Client: How does a nanobody grip a mostly helical surface where leucines and alanines lie close to acidic side chains? It has to cover the greasy patches without leaving polar groups stranded. My target is a DUF2621 family protein from unclassified Chloroflexota, possibly just one domain of it.

Target sequence: MSEEGRSMEWDQGAERVMSALTGMVPSTLRPLAEAAAREESEAVAADRGAASVAADDVVRGWIRTTPLEQRNGLVEVIDDLGFDPELFADDLQSDEGWSEEGTRG

Starting nanobody: QVQLVESGGGLVQAGGSLRLSCAASGAFLRLKVMTWFRQAPGKEREFVAAVLTSNGVTTYLPSVKGRFTISRDNAKNTVYLQMSSLKPEDTAVYYCGGNKVIVAGGELDTKYWGQGTQVTVSS

Computed backbone of the complex, before any changes:
């Protein structure tokens, strides 16, 4: 009687961005990074009430999977992918997407 | 603090099996990725396997894929590495590690490590 939750559709731009991002990950870690980033990208799309994942959702999902200390390195990646990094400035500085109940020390 | 304690290592004949365990305490419940690494004498530490705690997705070093299985029991805060078809080149100290987030920038930045458990595979 079990029915899995329905997967969100991904538009072609979202799939291209995911492919480009995961291509930067060493092959051994790629499935792990992709699975985590897909999960976060779908959460981003769902949070804005979308029926499908768009390219910007993927960028935001990827940021969410990146530790805060490493996010400055993503500015160049976002720019290289053809996005305006300023559109993601809040995401890059947010600690949202971490499951950590950590502190800011 | 996160504390990781590996166990289950030992001496085994080639073709044999071992199950490694990694028990965690402290802030371990918040780790997003649990990982096994190994280090043979004179070599750098090598990634072996990892699992996402949220959905159970795994990945493996190609040379162990199909022979090793990583699994987790979140209720017990324990990660396992089931090793089968063991070969002499699998001889190493095996370490359990963890990270609070997935490293999407291309590497697992594993902050927490256990003290290791020795696996020796004789021919």

Consultant: Every structure and outcome here is computed from models of the two proteins together, not measured. Numbering is sequential along each chain, with no antibody scheme.

At the start, the binder's framework Phe47 rests on target Thr28 and Leu29. In CDR2, Leu52 covers target Leu32, Ala35 and Ala36, while Ser54 hydrogen-bonds to target Glu39. CDR3 reaches target Leu29, Ala36, Trp62 and Trp98. This is our working design, and each candidate is built on and compared with the working design of the moment.

Client: What does Thr58Met + Thr59Tyr + Val101Met do?

Consultant: It is predicted to destabilize the complex greatly, and no reliable pose emerges. In CDR2, Thr58 only grazes target Pro31, but Thr59 sits against it and hydrogen-bonds to the backbone of target Thr28. CDR3's Val101 lies on target Trp98. Tyrosine may be too long to keep that bond, though the replacements cannot be judged separately.

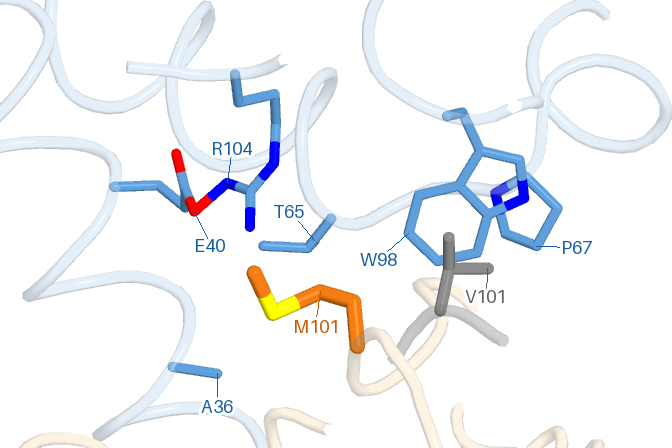
Val101Met near target Pro67 and Trp98, with the old side chain gray, the new one orange and target residues blue. Dashes in these pictures mark polar contacts in a single prediction; the text counts only contacts that most of the models share.

Client: How about Glu107Asn in CDR3?

Consultant: Predicted binding is essentially unchanged. Both side chains merely brush target Leu29, so removing the charge seems to matter little in this pose. We keep Glu107.

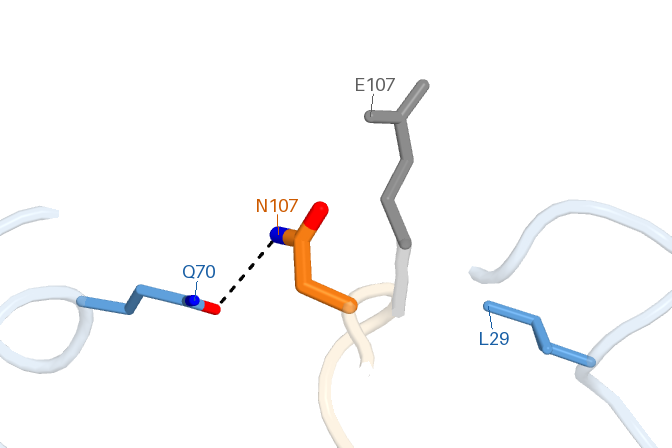
Glu107Asn with target Leu29 and Gln70.

Client: And Ser54Ala + Ile102Val + Gly106Ser + Leu108Gly?

Consultant: That candidate is computed to be unfavorable, with no dependable pose. Alanine lacks the hydroxyl that Ser54 offers target Glu39, and glycine removes the side chain covering target Leu29. In CDR3, Ile102, on target Ala36, is also shortened, while Gly106 has little contact to lose. The cost could come from several places.

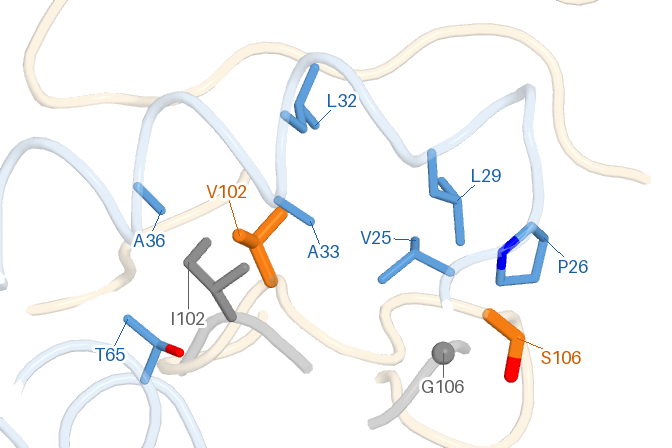
Ile102Val and Gly106Ser with target Pro26, Leu29 and Ala36.

Client: What happens with Ala104Ser?

Consultant: The predicted effect is neutral, so Ala104 stays. Serine keeps this CDR3 position against target Trp62 and adds a hydrogen bond to target Thr66. That bond may only repay the cost of taking a hydroxyl out of water.

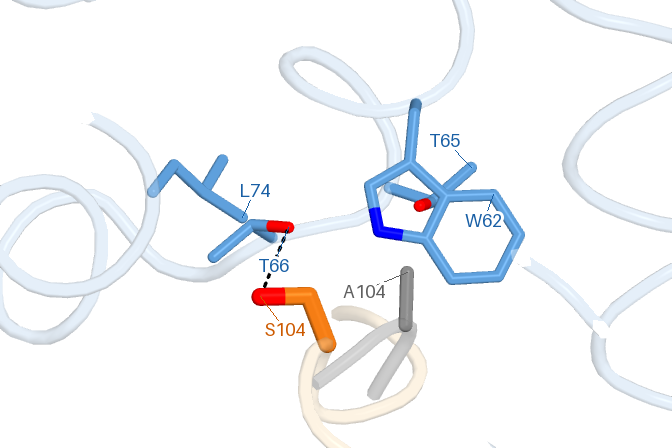
Ala104Ser with target Trp62 and Thr66.

Client: What about Leu52Ile + Val57Arg + Leu108Pro?

Consultant: It is predicted to bind far more weakly, and the model cannot place it with confidence. All three original residues make nonpolar contacts: Leu52 around target Leu32, Val57 on target Ala35, and Leu108 on target Leu29. Different branching, a long charged side chain or a constrained backbone could each spoil that fit.

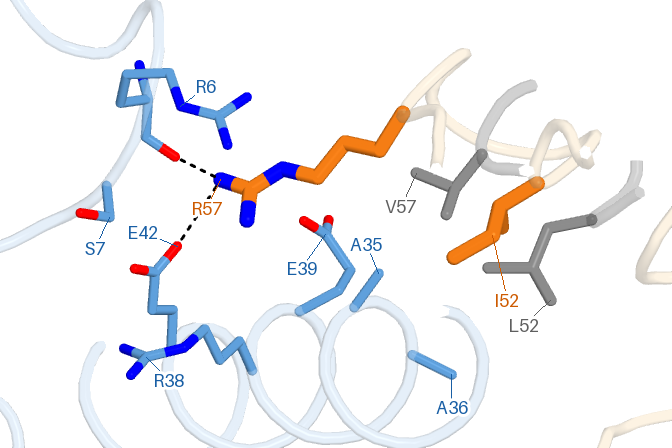
Leu52Ile and Val57Arg with target Ala35, Ala36 and Glu39.

Client: Suppose we take Arg30Lys + Lys100Arg + Val103Ser + Gly106Met.

Consultant: Computed stability stays about level, and the working design stands. The pose shifts: Ser103 meets target Pro67 and Met106 meets target Gln70, where their predecessors hardly engage. The binder's Lys111 also gains a salt bridge with target Glu100, while Lys30 in CDR1 and Arg100 in CDR3 remain peripheral. The contacts don't explain why these gains bring no benefit.

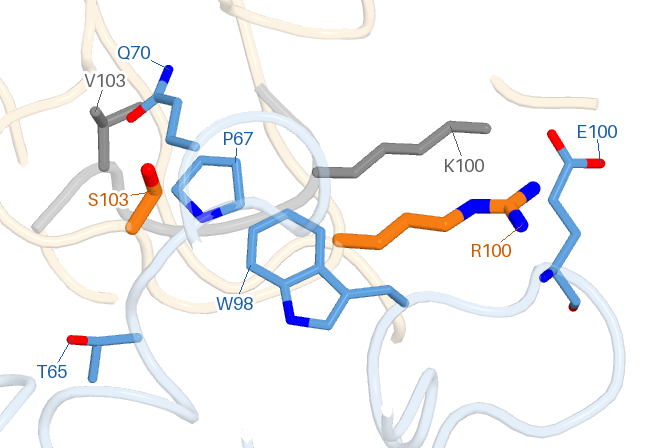
Lys100Arg and Val103Ser with target Pro67, Trp98 and Glu100.

Client: How does Thr59Gly + Val101Trp + Gly106Leu fare?

Consultant: It is computed to be strongly unfavorable and yields no credible pose. Glycine strips away the hydroxyl and methyl that Thr59 presents to target Thr28 and Pro31. CDR3 also gains bulk, both at its contact with target Trp98 and at the lightly engaged position 106, so blame cannot be assigned.

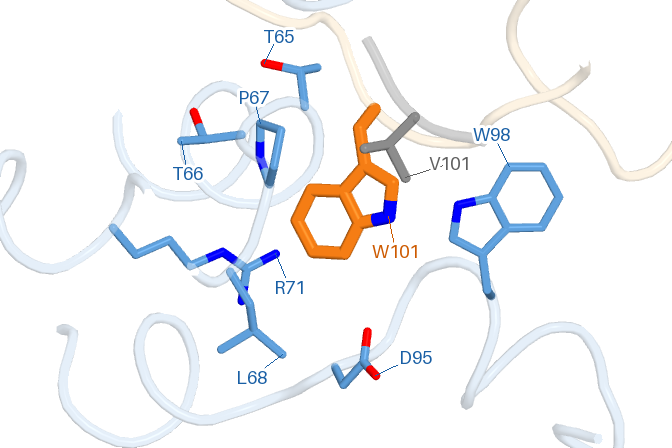
Val101Trp with target Pro67, Asp95 and Trp98.

Client: And Asn55Ser + Val101Tyr + Ala104Gly?

Consultant: This is predicted to stabilize the complex, and it becomes the working design. The pose shifts. Where Val101 lay on target Trp98, Tyr101 rests on target Thr66 and Pro67 and hydrogen-bonds to target Asp95. Tyrosine suits such a spot, offering a ring for the proline and a hydroxyl for the carboxylate. In CDR2, Ser55 bonds to target Glu39, which asparagine only skimmed. Gly104 gives up packing on target Trp62 but may let the loop settle differently. The credit belongs to the set.

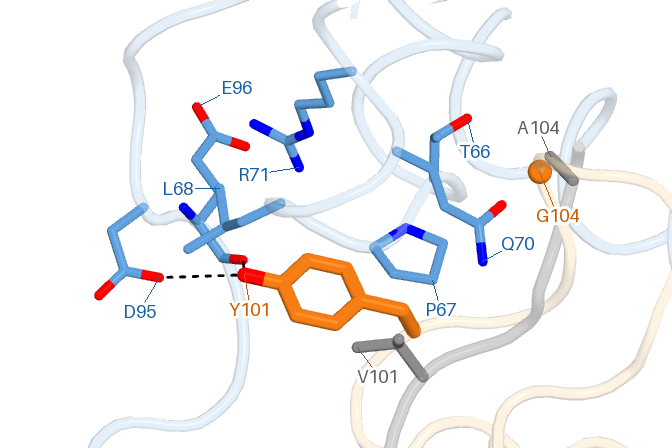
Val101Tyr and Ala104Gly with target Thr66, Pro67 and Asp95.

Client: What comes of Leu52Ala + Ile102Leu + Gly104Thr + Gly105Ser?

Consultant: Weaker binding is predicted, without a trustworthy pose. Alanine cannot span the target patch beneath Leu52. CDR3 now uses backbone hydrogen bonds, from Ile102 to target Thr65 and from Gly105 to target Gln70, and reshaping residue 102 while replacing both glycines might disturb them.

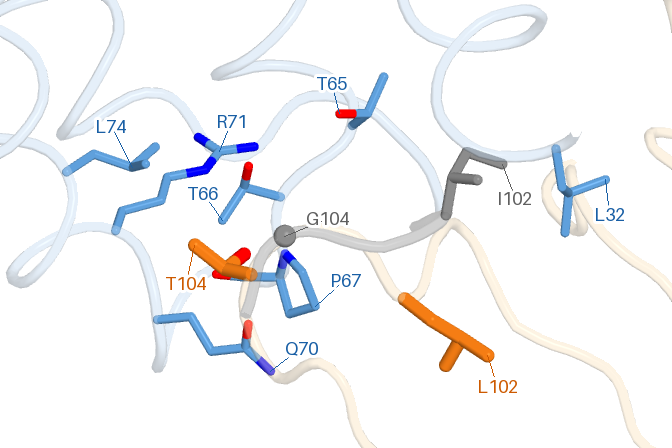
Ile102Leu and Gly104Thr laid onto the earlier design's pose, with target Thr65, Thr66 and Gln70.

Client: What about Ile102Val + Val103Leu + Gly106Thr + Thr110Ile?

Consultant: The combination is computed to be favorable, and all four replacements carry forward. Val102 keeps isoleucine's contact with target Ala36 and adds target Leu32. Leu103 reaches target Ala33, where valine's notable contact was a backbone bond to target Thr65. Thr106 only brushes the target, and position 110 stays clear of it. Elsewhere, the binder's Ala50 meets target Leu32 and its Asp109 bonds to target Gln70. A better nonpolar fit is a plausible cause, though no replacement is isolated.

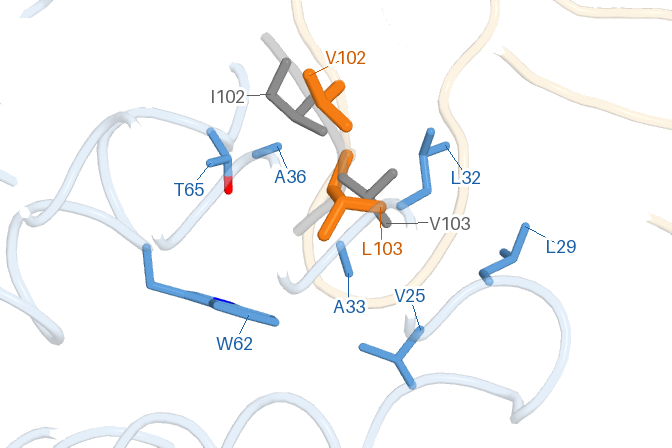
Val103Leu and Ile102Val with target Leu32, Ala33 and Ala36.

Client: What does Glu107Asn do in this background?

Consultant: Now it is predicted to bind more tightly, and it joins the working design. Glutamate only grazed target Leu29, whereas asparagine nestles against target Pro26. The backbone of the binder's Gly105 gains hydrogen bonds to target Trp62 and Thr66, and its Asp109 no longer sits near the like-charged target Glu69. The same replacement was neutral earlier, so its value apparently depends on the surrounding loop.

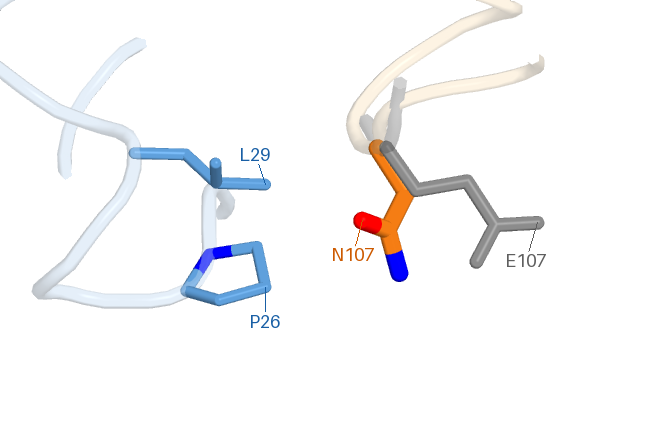
Glu107Asn with target Pro26 and Leu29.

Client: And Leu52Gly + Ser54Val + Leu103Val + Gly104Ala?

Consultant: A large destabilization is predicted. Gly52 retains only a faint touch on target Leu32, and Val54 lies against target Glu39 without serine's hydrogen bond. Residue 103 trades target Ala33 and Trp62 for Pro67. Ala104 does reach target Trp62, but the backbone bonds from Val102 to target Thr65 and from Gly105 to target Trp62 disappear. Both loops seem to lose their grip.

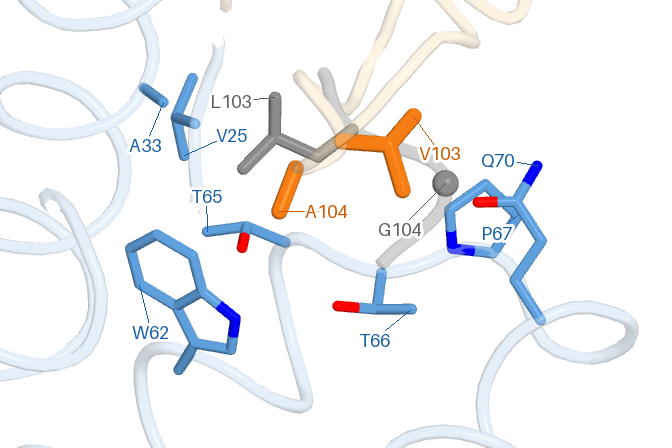
Leu103Val and Gly104Ala with target Ala33, Trp62 and Pro67.

Client: How does Leu108Phe compare?

Consultant: It is computed to be unfavorable. Phenylalanine keeps leucine's contact with target Leu29 and adds target Leu32, but the binder's Phe47 loses Leu29 and its Asn107 loses target Pro26. The ring probably displaces its neighbors, costing more than it adds.

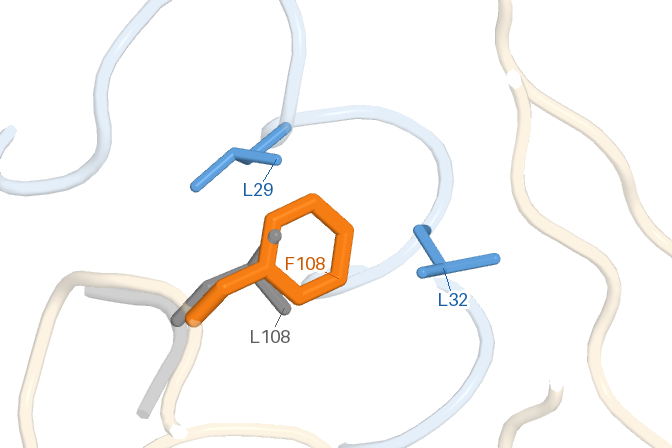
Leu108Phe with target Leu29 and Leu32.

Client: What of Lys32Arg + Val57Leu + Thr58Tyr + Thr59Leu?

Consultant: Much weaker binding is predicted, and no convincing pose is found. Lys32 in CDR1 forms a salt bridge with target Glu40, which arginine could in principle keep. The rest enlarge a stretch of CDR2 facing target Pro31 and Ala35, and Leu59 has no hydroxyl for the backbone of target Thr28. Crowding and that missing bond are possible causes.

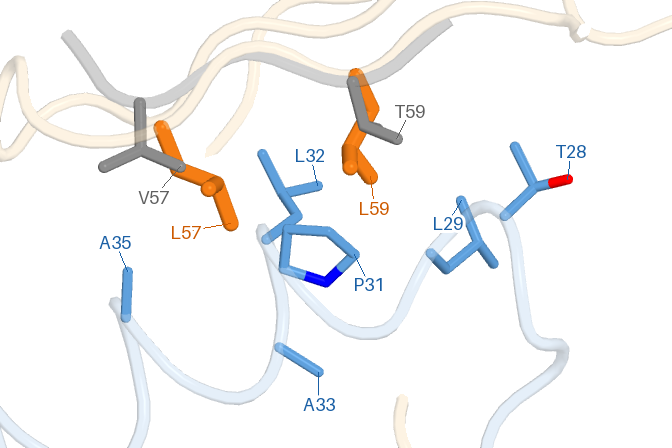
Thr59Leu and Val57Leu laid onto the earlier design's pose, with target Thr28, Pro31 and Ala35.

Client: And Leu52Asn + Leu103Pro + Leu108Asn + Lys111Leu?

Consultant: This is computed to be highly unfavorable, and its pose is too uncertain to read. Polar amides replace the leucines covering target Leu32 and Leu29. Proline removes the backbone NH at position 103, whose main chain bonds to target Thr65, and Leu111 cannot keep lysine's salt bridge with target Glu69. Any of these could hurt.

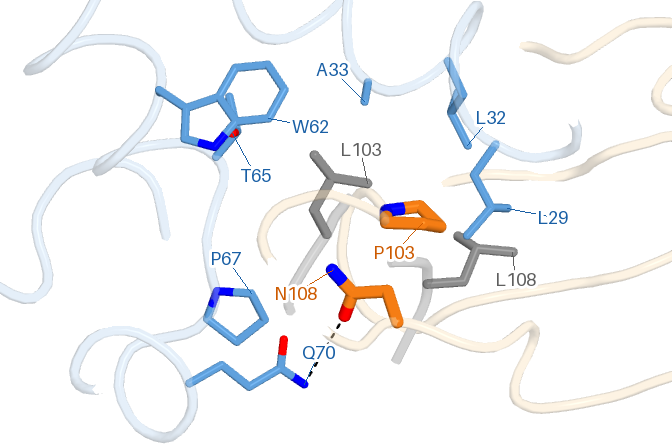
Leu103Pro and Leu108Asn with target Leu29, Trp62 and Thr65.

Client: What happens with Leu103Ser + Asn107Lys + Asp109Glu?

Consultant: It is predicted to destabilize the complex. Ser103 gives up leucine's packing on target Ala33 and Trp62, and Lys107 leaves target Pro26. Glu109 preserves the bond to target Gln70 and reaches target Pro67, but the binder's Gly105 loses its bonds to target Trp62 and Thr66. The loop appears less firmly seated.

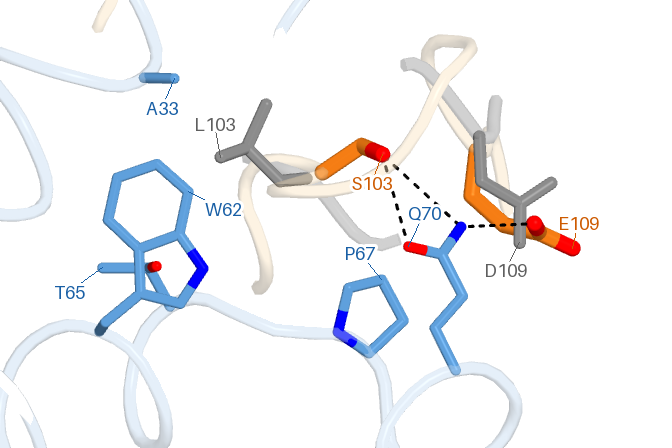
Leu103Ser and Asp109Glu with target Ala33, Trp62 and Gln70.

Client: How about Leu103Phe?

Consultant: The model predicts weaker binding. Phenylalanine keeps target Ala33 and the backbone bond to target Thr65, but leaves target Trp62 for Val25 and Leu29. The binder's Val102 loses its own bond to Thr65, and its Asn107 slips off target Pro26. The ring seems to fit only by disturbing the loop.

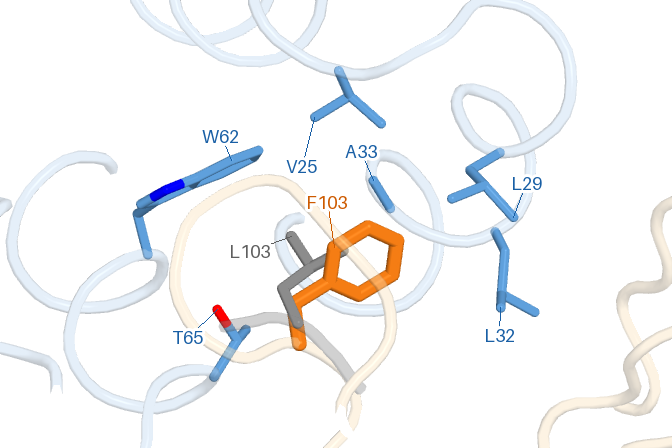
Leu103Phe with target Val25, Leu29, Ala33 and Trp62.

Client: And Thr59His?

Consultant: It is predicted to destabilize the complex severely, leaving no reliable pose. Thr59 bonds to the backbone of target Thr28 and lies against target Leu29. Histidine can hydrogen-bond too, but its larger ring probably cannot do so in that space. This lone replacement suggests that losing threonine also contributed to the setbacks with tyrosine, glycine and leucine there.

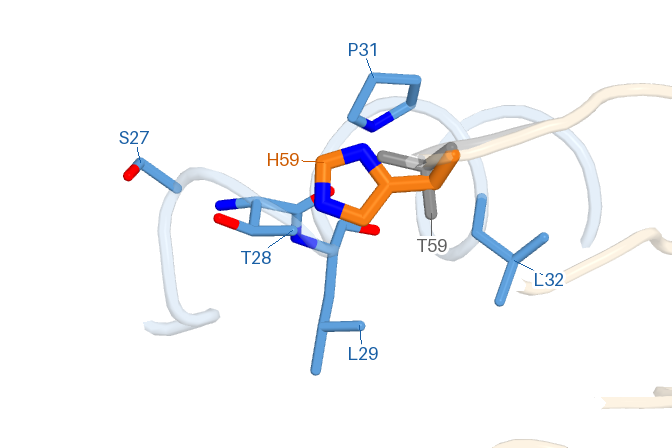
Thr59His laid onto the earlier design's pose, with target Thr28, Leu29 and Pro31.

Client: Which design comes out best overall?

Consultant: The one carrying Asn55Ser + Val101Tyr + Ile102Val + Val103Leu + Ala104Gly + Gly106Thr + Glu107Asn + Thr110Ile. It is predicted to bind far more tightly than the start, although its modeled interface is only moderately certain.

Final sequence: QVQLVESGGGLVQAGGSLRLSCAASGAFLRLKVMTWFRQAPGKEREFVAAVLTSSGVTTYLPSVKGRFTISRDNAKNTVYLQMSSLKPEDTAVYYCGGNKYVLGGTNLDIKYWGQGTQVTVSS

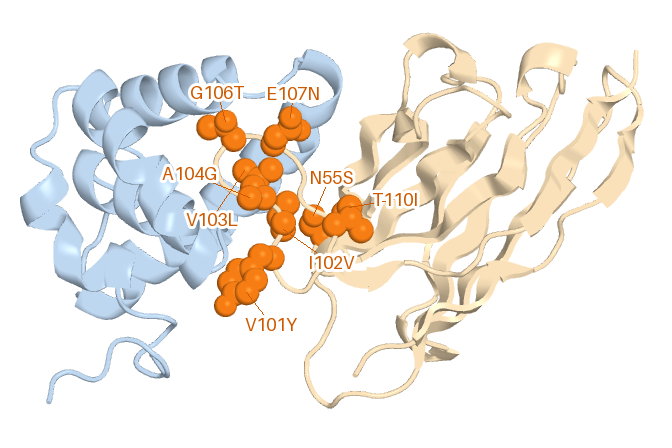
The whole final complex, with the target pale blue, the binder pale orange and side chains that differ from the start as orange spheres.

Client: So what does this target want from a binder?

Consultant: The predictions favor close nonpolar cover of the target helix from Thr28 to Ala36, supplied by the binder's Phe47, Ala50, Leu52, Val57, Val102, Leu103 and Leu108. Leucine is preferred to phenylalanine at 103 and 108. Every candidate that alters Leu52 fares worse, though always alongside other replacements.

Around that core, they favor small hydroxyl side chains: Thr59 for the backbone of target Thr28, and Ser54 for target Glu39. CDR3 does best with Tyr101 linking target Pro67 and Asp95, Asn107 against target Pro26, and glycines at 104 and 105 in a loop whose backbone bonds to target Trp62, Thr65 and Thr66. The binder's Asp109 pairs with target Gln70, and its Lys32 and Lys111 with target Glu40 and Glu69.

The predictions argue against replacing Thr59, shrinking the core leucines or making them polar, and adding bulk that wins new contacts at the expense of neighboring ones.